Interviewer: What is the target?

Designer: An anti-sigma factor antagonist from Spirochaetota, possibly just one domain of it. The site is mostly helical, with some adjoining loop, and mixes charged and hydrophobic side chains.

Interviewer: The target sequence is: MKYVLEEGKGSVTIKIEEELLNTQNSEELKTILNELYIKGNRQIEMDLSRVKATNSSGIGKILFFYKKLSEEGGSLKIKAISKDLKETFKLLRLDKLFNL

The starting binder is an antibody Fv: VH: DVQLQESGPSLVKPSQTLSLTCSVTGDSISIHAWSWIRKFPGNRLEYMGFVSSNGRIFYNPSLKSRISITRDTSKNQYYLDLNSVTTEDTATYYCANFSGTYWGQGTLVTVSA VL: DIVLTQSPATLSVTPGNSVSLSCRASQSIDFMLHWYQQKSHESPRLLIKYVSSLLSGIPSRFSGSGSGTDFTLSINSVETEDFGMYFCQQRETYPLTFGGGTKLEIK

Structure prediction before any mutation:
Amino acid sequence: MKYVLEEGKGSVTIKIEEELLNTQNSEELKTILNELYIKGNRQIEMDLSRVKATNSSGIGKILFFYKKLSEEGGSLKIKAISKDLKETFKLLRLDKLFNL
Amino acid sequence: DVQLQESGPSLVKPSQTLSLTCSVTGDSISIHAWSWIRKFPGNRLEYMGFVSSNGRIFYNPSLKSRISITRDTSKNQYYLDLNSVTTEDTATYYCANFSGTYWGQGTLVTVSA
Amino acid sequence: DIVLTQSPATLSVTPGNSVSLSCRASQSIDFMLHWYQQKSHESPRLLIKYVSSLLSGIPSRFSGSGSGTDFTLSINSVETEDFGMYFCQQRETYPLTFGGGTKLEIK
Repeated sequence: MKYVLEEGKGSVTIKIEEELLNTQNSEELKTILNELYIKGNRQIEMDLSRVKATNSSGIGKILFFYKKLSEEGGSLKIKAISKDLKETFKLLRLDKLFNL
Repeated sequence: DVQLQESGPSLVKPSQTLSLTCSVTGDSISIHAWSWIRKFPGNRLEYMGFVSSNGRIFYNPSLKSRISITRDTSKNQYYLDLNSVTTEDTATYYCANFSGTYWGQGTLVTVSA
Repeated sequence: DIVLTQSPATLSVTPGNSVSLSCRASQSIDFMLHWYQQKSHESPRLLIKYVSSLLSGIPSRFSGSGSGTDFTLSINSVETEDFGMYFCQQRETYPLTFGGGTKLEIK
């Protein structure tokens, strides 16, 4: 999976450089996010502006980490999102969860 | 190639501080995360803690009152201090990168009167 | 902390036979499990990342499987250089923890 990490003060941003989050690269996304988490990152931001579509696996991994970080006083935020993906989140009623 | 080497005393008295140095060559310690791990007699491994690339430090909660991990990026070294040791701290101590792909050779530290 | 229980504690095998080593987690760790080998007087060697991904230079006779709480390291046609200790490690949550190990020894 293509991605870029940008470290800021107190947060890390992962920019997904894929147009599709499928089952395979969603497993890779879990690995990357979990490695950031075990390194102590608790404020994680996602840039999904290049992502056009995803499936239940991709949504599931994002929601899993949203809950995991929230339970520990951290956050998973969506810094940017494509129009197509934003409509998918709206249909799934996830837009309010991520303040989209 | 990345190489790690532990150095420090092999014998420490109870109640003293165990201090070890990990020297890293072949890469800069400022761009990766680096760990201390120990193996007790009887082959039990314990993850002690690590220093992240941005200098944040994380300790195993079981050691949190006794452990200190620091680094010196100018020397490309990172350090372990373990306070108030007992004979139960006798172990082989390893430095390793966070992913576990590079390990030092290990140094046996005995805590004995 | 997540407890990893490895079984058996000792496994005796004649070279050329195949073996399976078990690692069980106290709670789900999905696929966040590594396998290490440690021979006498050596440092741990990472064999397998994330259940099934062999590191470069690891012989193909090693393989891993499992998910959730039950994991297996398999060695097809054990060779004499394979004898030693094997540890699983979880990377699902901090602190990172290791299993108690399985000693693979000659029968």

How should we read the results?

Designer: Every complex is a computed model, and every binding outcome is a prediction drawn from it. Numbering is sequential along each chain. HC and LC mark the binder's heavy and light chains, and unmarked residues are the target's. Each candidate is compared with the parent, the best design so far, and only an improvement replaces it.

Interviewer: Could HC F98Q give the binder a tighter hold on the target?

Designer: Yes, a tighter hold is predicted, and this becomes the parent. HC Phe98 packs against Ile38 and Lys39. Glutamine keeps the Ile38 contact and hydrogen-bonds to that residue's backbone, which a phenyl ring cannot do. That plausibly explains the gain, though other contacts shift too: LC Asp30 gains a salt bridge to Lys61, while LC Arg91 loses one to Glu35.

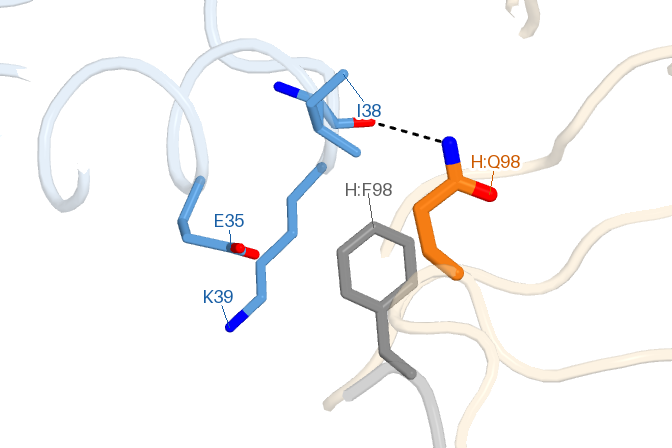
HC F98Q near Glu35, Ile38 and Lys39, with the old side chain gray, the new one orange and target residues blue. The close-ups each come from a single predicted structure, whose polar contacts are dashed; some don't hold up in repeat predictions, and the text doesn't count them.

Interviewer: Assume HC S52G + LC D30L were introduced. Is binding predicted to drop?

Designer: Yes, steeply, with no reliable bound arrangement. HC Ser52 only grazes Lys39, but LC Asp30 forms salt bridges with Lys30 and Lys61. Leucine cannot pair with those charges, making it the likelier cause, although the changes are not separated.

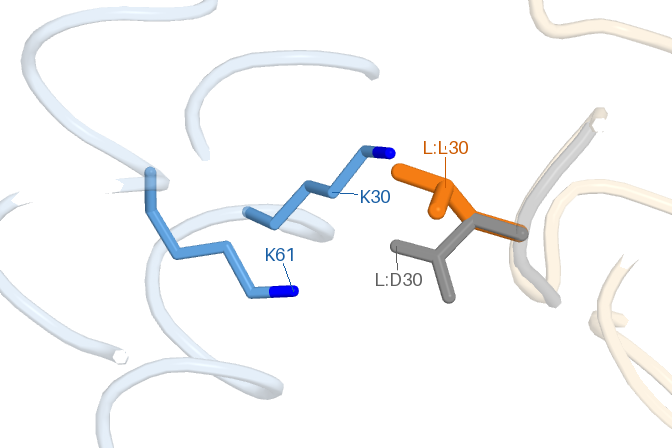
LC D30L laid onto the parent's pose, near Lys30 and Lys61.

Interviewer: What's the verdict on LC R91E + LC Y94H?

Designer: Unfavourable, with much weaker predicted binding and no dependable pose. LC Arg91 packs on Ile38 and makes a backbone hydrogen bond to Asn34. LC Tyr94 lies against Tyr37 and Ile38 and bonds to the Ile38 backbone. Glutamate might be repelled by Glu35, and histidine offers less packing surface.

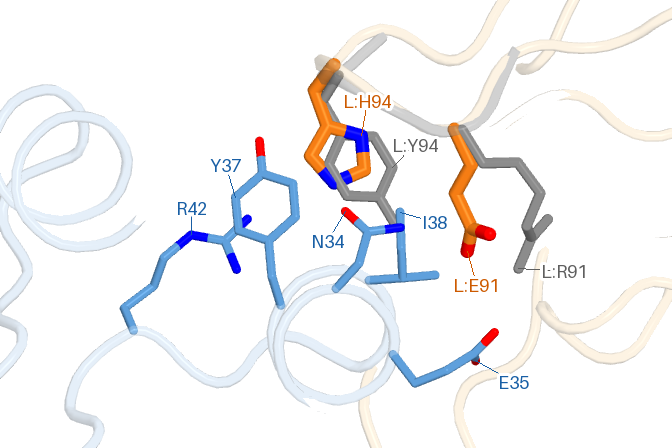
LC R91E + LC Y94H laid onto the parent's pose, near Asn34, Glu35, Tyr37 and Ile38.

Interviewer: Classify the effect of HC S52D + LC E92V on binding: increased, decreased or unchanged?

Designer: Greatly decreased in the prediction, and the binder's placement becomes uncertain. LC Glu92 pairs with Lys30, packs on Phe64 and makes a backbone hydrogen bond to Lys68. Valine branches close to the backbone and might fit poorly, or aspartate might be unwelcome where HC Ser52 skirts Lys39.

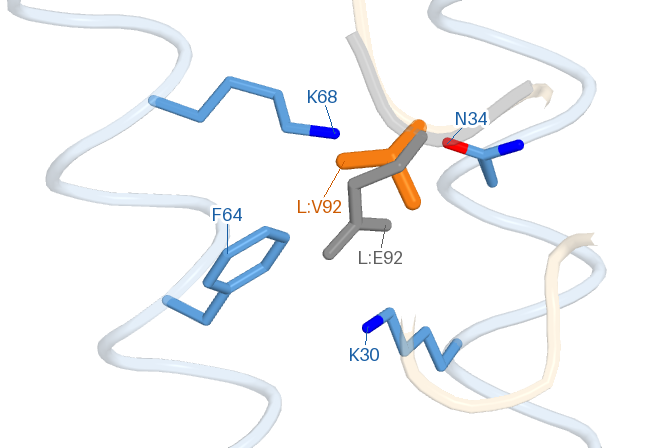
LC E92V laid onto the parent's pose, near Lys30, Phe64 and Lys68.

Interviewer: Could HC R56E + LC D30Q tighten the hold?

Designer: No, a far looser hold is predicted, without a credible pose. HC Arg56 rests on Gly40 and Arg42, and glutamate reverses its charge. Glutamine at LC 30 is polar but cannot form the lysine salt bridges. Either could be responsible.

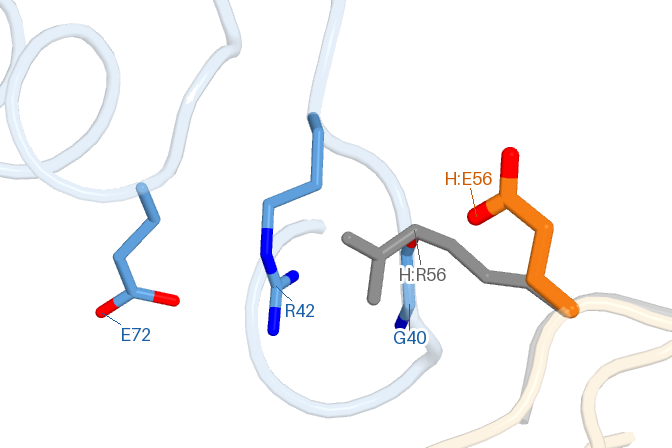
HC R56E laid onto the parent's pose, near Gly40, Arg42 and Glu72.

Interviewer: With LC Y50V, is binding predicted to drop?

Designer: Yes, sharply, and no convincing complex emerges. LC Tyr50 packs on Thr31 and hydrogen-bonds to Glu35. Valine has neither the reach nor the hydroxyl, so it probably serves neither contact.

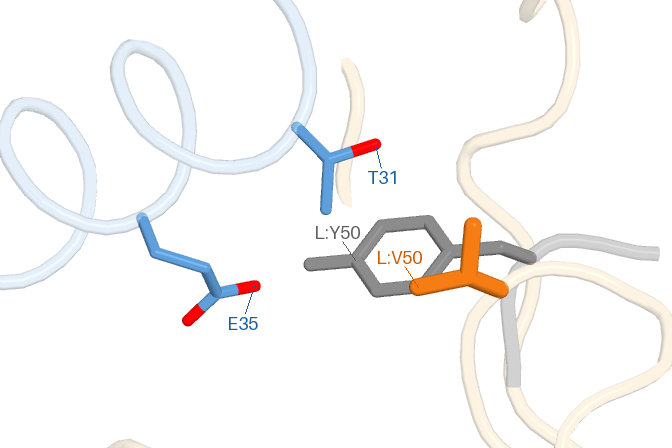
LC Y50V near Thr31 and Glu35.

Interviewer: What's the verdict on LC F31N?

Designer: Strongly unfavourable for predicted binding, with the pose unresolved. LC Phe31 lies against Glu27 and Lys30. Even charged side chains have hydrocarbon stems that a ring can cover, and small, polar asparagine presumably does that poorly.

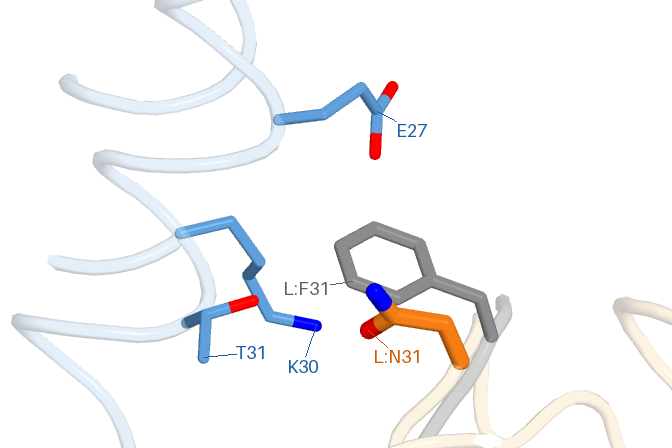
LC F31N near Glu27, Lys30 and Thr31.

Interviewer: How would you classify LC F31K + LC M32Y?

Designer: Predicted binding is greatly decreased, with no trustworthy pose. Lysine replaces the ring with a positive charge near Lys30. LC Met32 fits against Lys30 and Asn34, where a stiffer, bulkier tyrosine may crowd the helix.

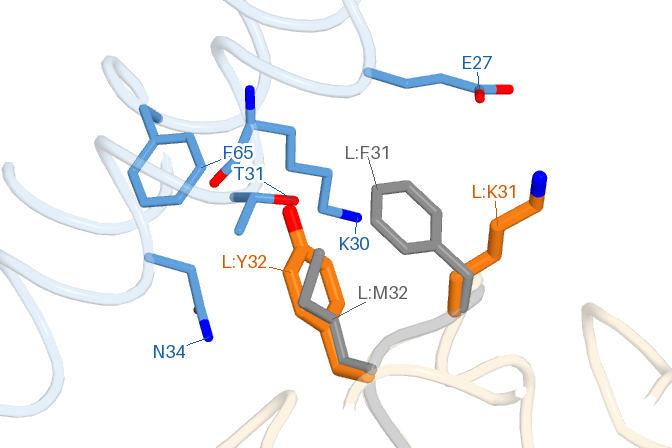
LC F31K + LC M32Y laid onto the parent's pose, near Glu27, Lys30 and Asn34.

Interviewer: Could LC L96Y give a tighter hold?

Designer: No, the predicted hold is far looser, and the binder finds no clear placement. LC Leu96 makes a hydrophobic contact with Ile38. Tyrosine may simply be too large for that space.

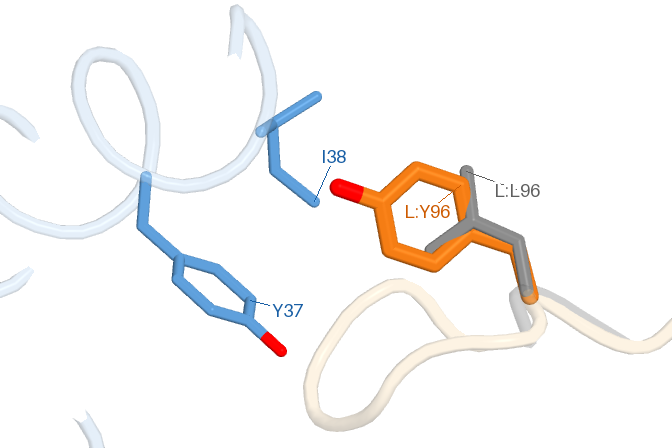
LC L96Y laid onto the parent's pose, near Tyr37 and Ile38.

Interviewer: Assume HC S52G + LC D30S. Is binding predicted to drop?

Designer: Yes, heavily, again without a reliable pose. Serine gives up the charge that LC Asp30 presents to Lys30 and Lys61. But glycine also accompanies the leucine candidate, so it could be hurting both, despite HC Ser52's marginal contact with Lys39.

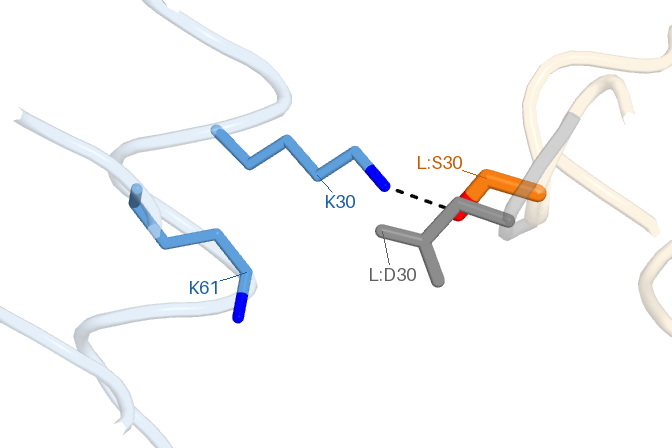
LC D30S near Lys30 and Lys61.

Interviewer: And the verdict on LC M32P?

Designer: Unfavourable, with much weaker predicted binding, although a pose survives. Proline keeps methionine's contact with Asn34 but loses Lys30. LC Phe31 trades Glu27 for Thr31, and the salt bridges from LC Asp30 to Lys61 and LC Glu92 to Lys30 disappear. A short, rigid residue seems to unsettle its neighbours.

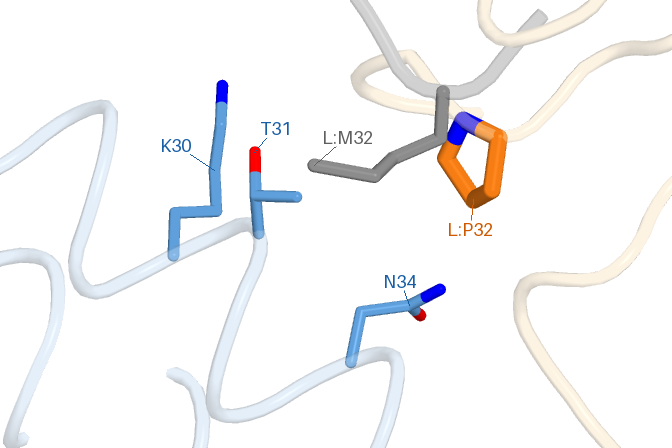
LC M32P near Lys30, Thr31 and Asn34.

Interviewer: Classify the effect of LC D30Y + LC T93I.

Designer: A large predicted decrease, with no dependable complex. LC Thr93 only brushes Tyr37 and Lys68, so suspicion falls on the bulky, neutral ring replacing LC Asp30 beside the lysines. Isoleucine could still contribute.

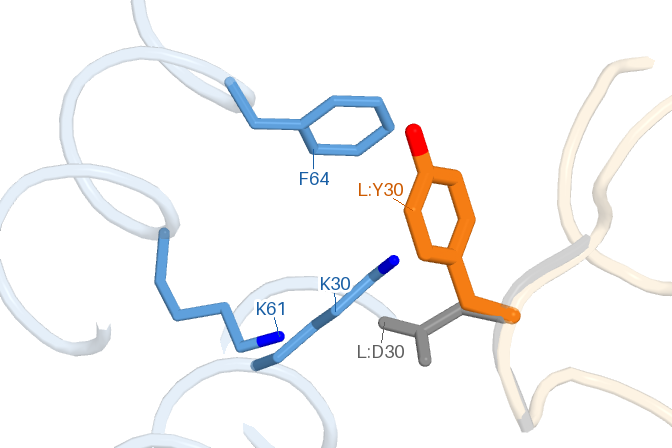
LC D30Y laid onto the parent's pose, near Lys30, Lys61 and Phe64.

Interviewer: Could LC Y50N + LC E92G strengthen the hold?

Designer: No, it is predicted to loosen greatly, leaving the pose uncertain. Asparagine probably falls short of LC Tyr50's contacts with Thr31 and Glu35. Glycine removes the side chain that meets Lys30 and Phe64, and may make the loop floppier.

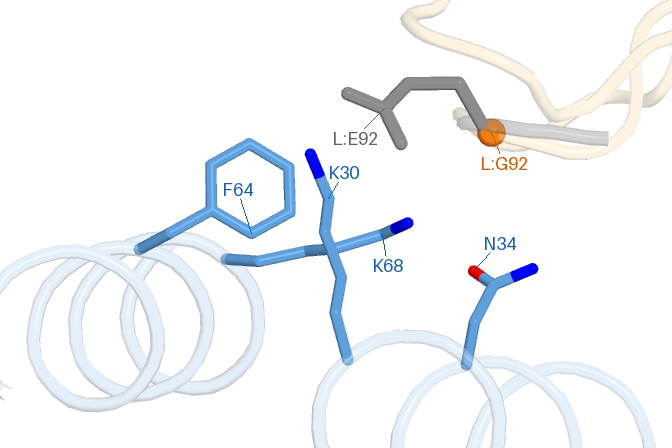
LC E92G near Lys30, Phe64 and Lys68.

Interviewer: Assume LC E92L + LC P95R. Is binding predicted to drop?

Designer: No, it is predicted to rise, and both changes enter the parent. LC Leu92 keeps the backbone hydrogen bond to Lys68 but loses the Lys30 salt bridge and Phe64 packing, so those are evidently dispensable here. Neither proline nor arginine at LC 95 steadily touches the target. LC Tyr50 gains packing and a hydrogen bond with Asn34, while LC Asp30 loses Lys61 and LC Tyr94 stops packing on Tyr37. The binder may be settling differently, but the contacts don't single out either change.

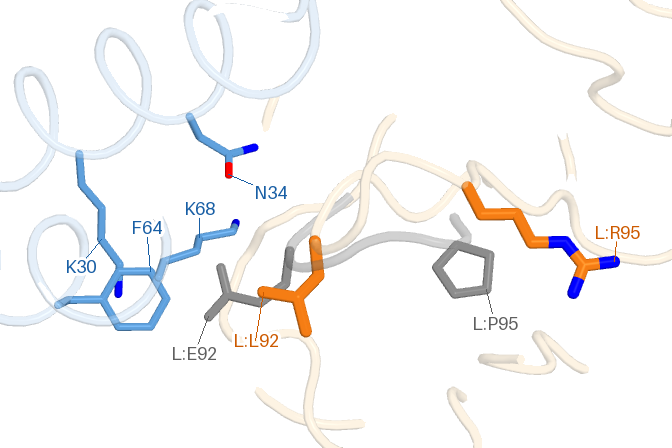
LC E92L + LC P95R, with Lys30, Asn34, Phe64 and Lys68.

Interviewer: What's the verdict on HC R56Y + LC Y94L?

Designer: Favourable: predicted binding improves, and this is the new parent. HC Arg56 by now only grazes Gly40 and Arg42, whereas tyrosine packs on both and removes a positive charge near Arg42. LC 94 exchanges a backbone hydrogen bond to Tyr37 for leucine packing on Tyr37 and Ile38. HC Phe58 loses contact with Gly40. Closer packing at either changed position could explain the gain.

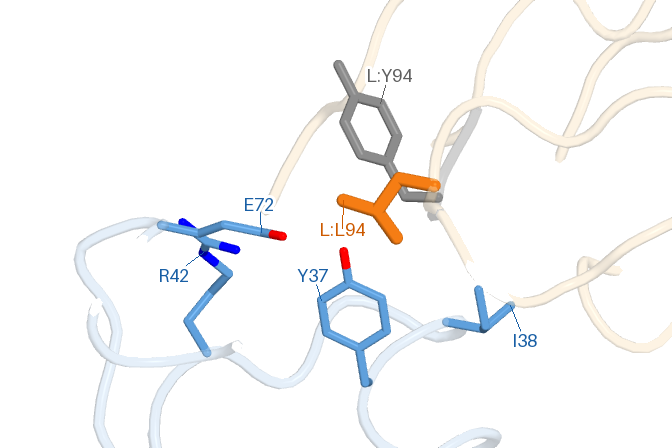
LC Y94L near Tyr37, Ile38 and Arg42.

Interviewer: How do you classify LC S53T?

Designer: Essentially unchanged in the prediction, so the parent stays. Neither serine nor threonine makes lasting contact with the target.

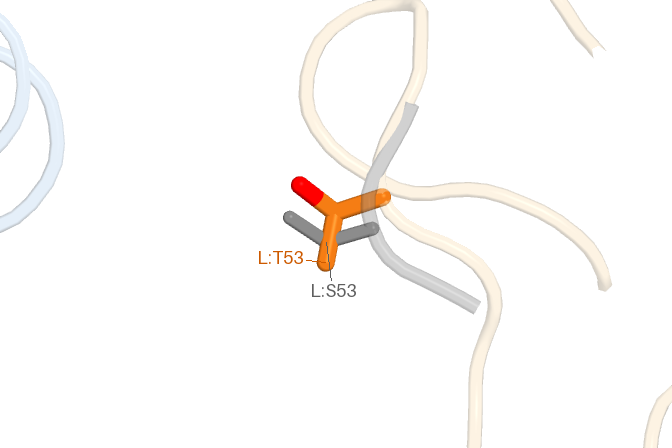
LC S53T, with no target residue close enough to draw.

Interviewer: Could HC I29V + HC H32N give a tighter hold?

Designer: No, the predicted hold stays similar, and neither change is kept. Both positions lack steady target contact before and after, which probably explains the indifference.

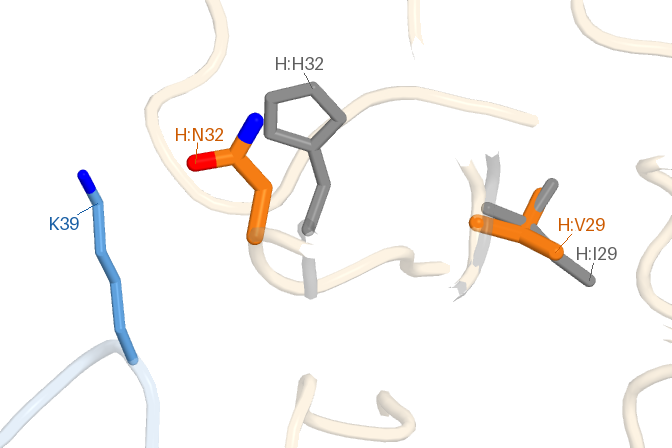
HC I29V + HC H32N, with Lys39.

Interviewer: Assume LC Y50F. Is binding predicted to drop?

Designer: Yes, though less than with valine. Phenylalanine keeps the packing on Thr31 and Glu35 but loses the hydrogen bonds to Asn34 and Glu35. LC Leu92 also loses its bond to Lys68. New hydrogen bonds from HC Tyr56 to Arg42 and HC Ser99 to Lys39 do not compensate. Ring and hydroxyl both appear useful, and tyrosine stays.

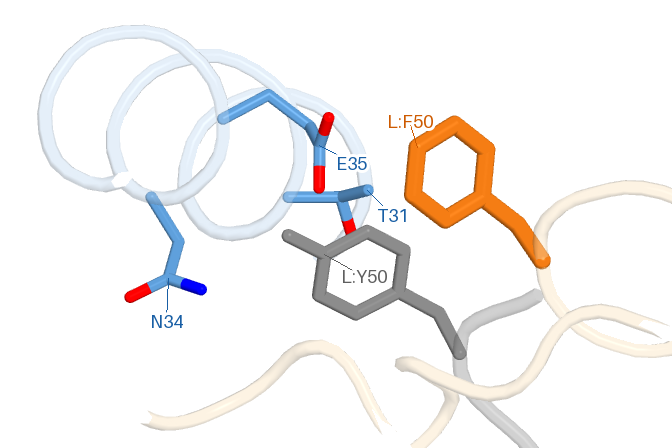
LC Y50F near Thr31, Asn34 and Glu35.

Interviewer: Which design is best overall?

Designer: The one carrying HC F98Q + HC R56Y + LC E92L + LC Y94L + LC P95R. It is predicted to bind far better than the start, with a confidently modelled interface.

Its sequence is: VH: DVQLQESGPSLVKPSQTLSLTCSVTGDSISIHAWSWIRKFPGNRLEYMGFVSSNGYIFYNPSLKSRISITRDTSKNQYYLDLNSVTTEDTATYYCANQSGTYWGQGTLVTVSA VL: DIVLTQSPATLSVTPGNSVSLSCRASQSIDFMLHWYQQKSHESPRLLIKYVSSLLSGIPSRFSGSGSGTDFTLSINSVETEDFGMYFCQQRLTLRLTFGGGTKLEIK

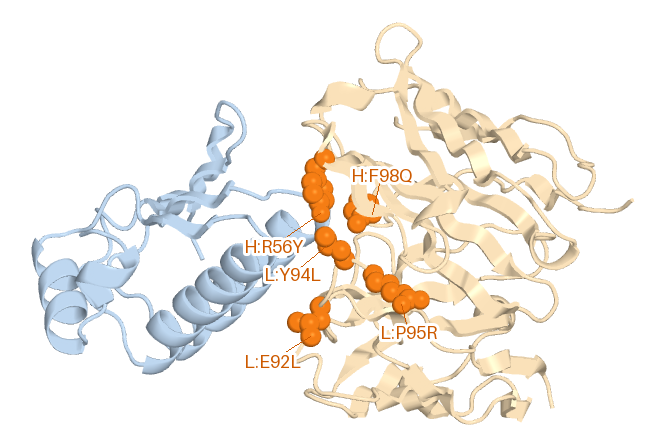
The whole final complex, with the target pale blue, the binder pale orange and side chains that differ from the start as orange spheres.

Interviewer: What does this target want from a binder?

Designer: The predictions favour close packing around Ile38 with well-placed hydrogen bonds. Glutamine at HC 98 reaches the Ile38 backbone, while LC Leu94 and LC Arg91 pack on that residue, the arginine also pairing with Glu35. Tyrosine at LC 50 covers Thr31 and bonds to Asn34 and Glu35, and flexible LC Met32 spans Lys30 and Asn34. Aromatics at HC 50 and HC 56 cover the stretch from Lys39 to Arg42, and LC Leu92 holds Lys68 through a backbone bond.

They also favour keeping LC Asp30 opposite Lys30, despite its closeness to Glu27, though it is never changed alone. They disfavour losing the ring or hydroxyl at LC 50, proline at LC 32, asparagine at LC 31 and tyrosine at LC 96, even though those last two positions show no steady contact in the final model. Mild changes away from the interface, as at LC 53, are predicted to offer little.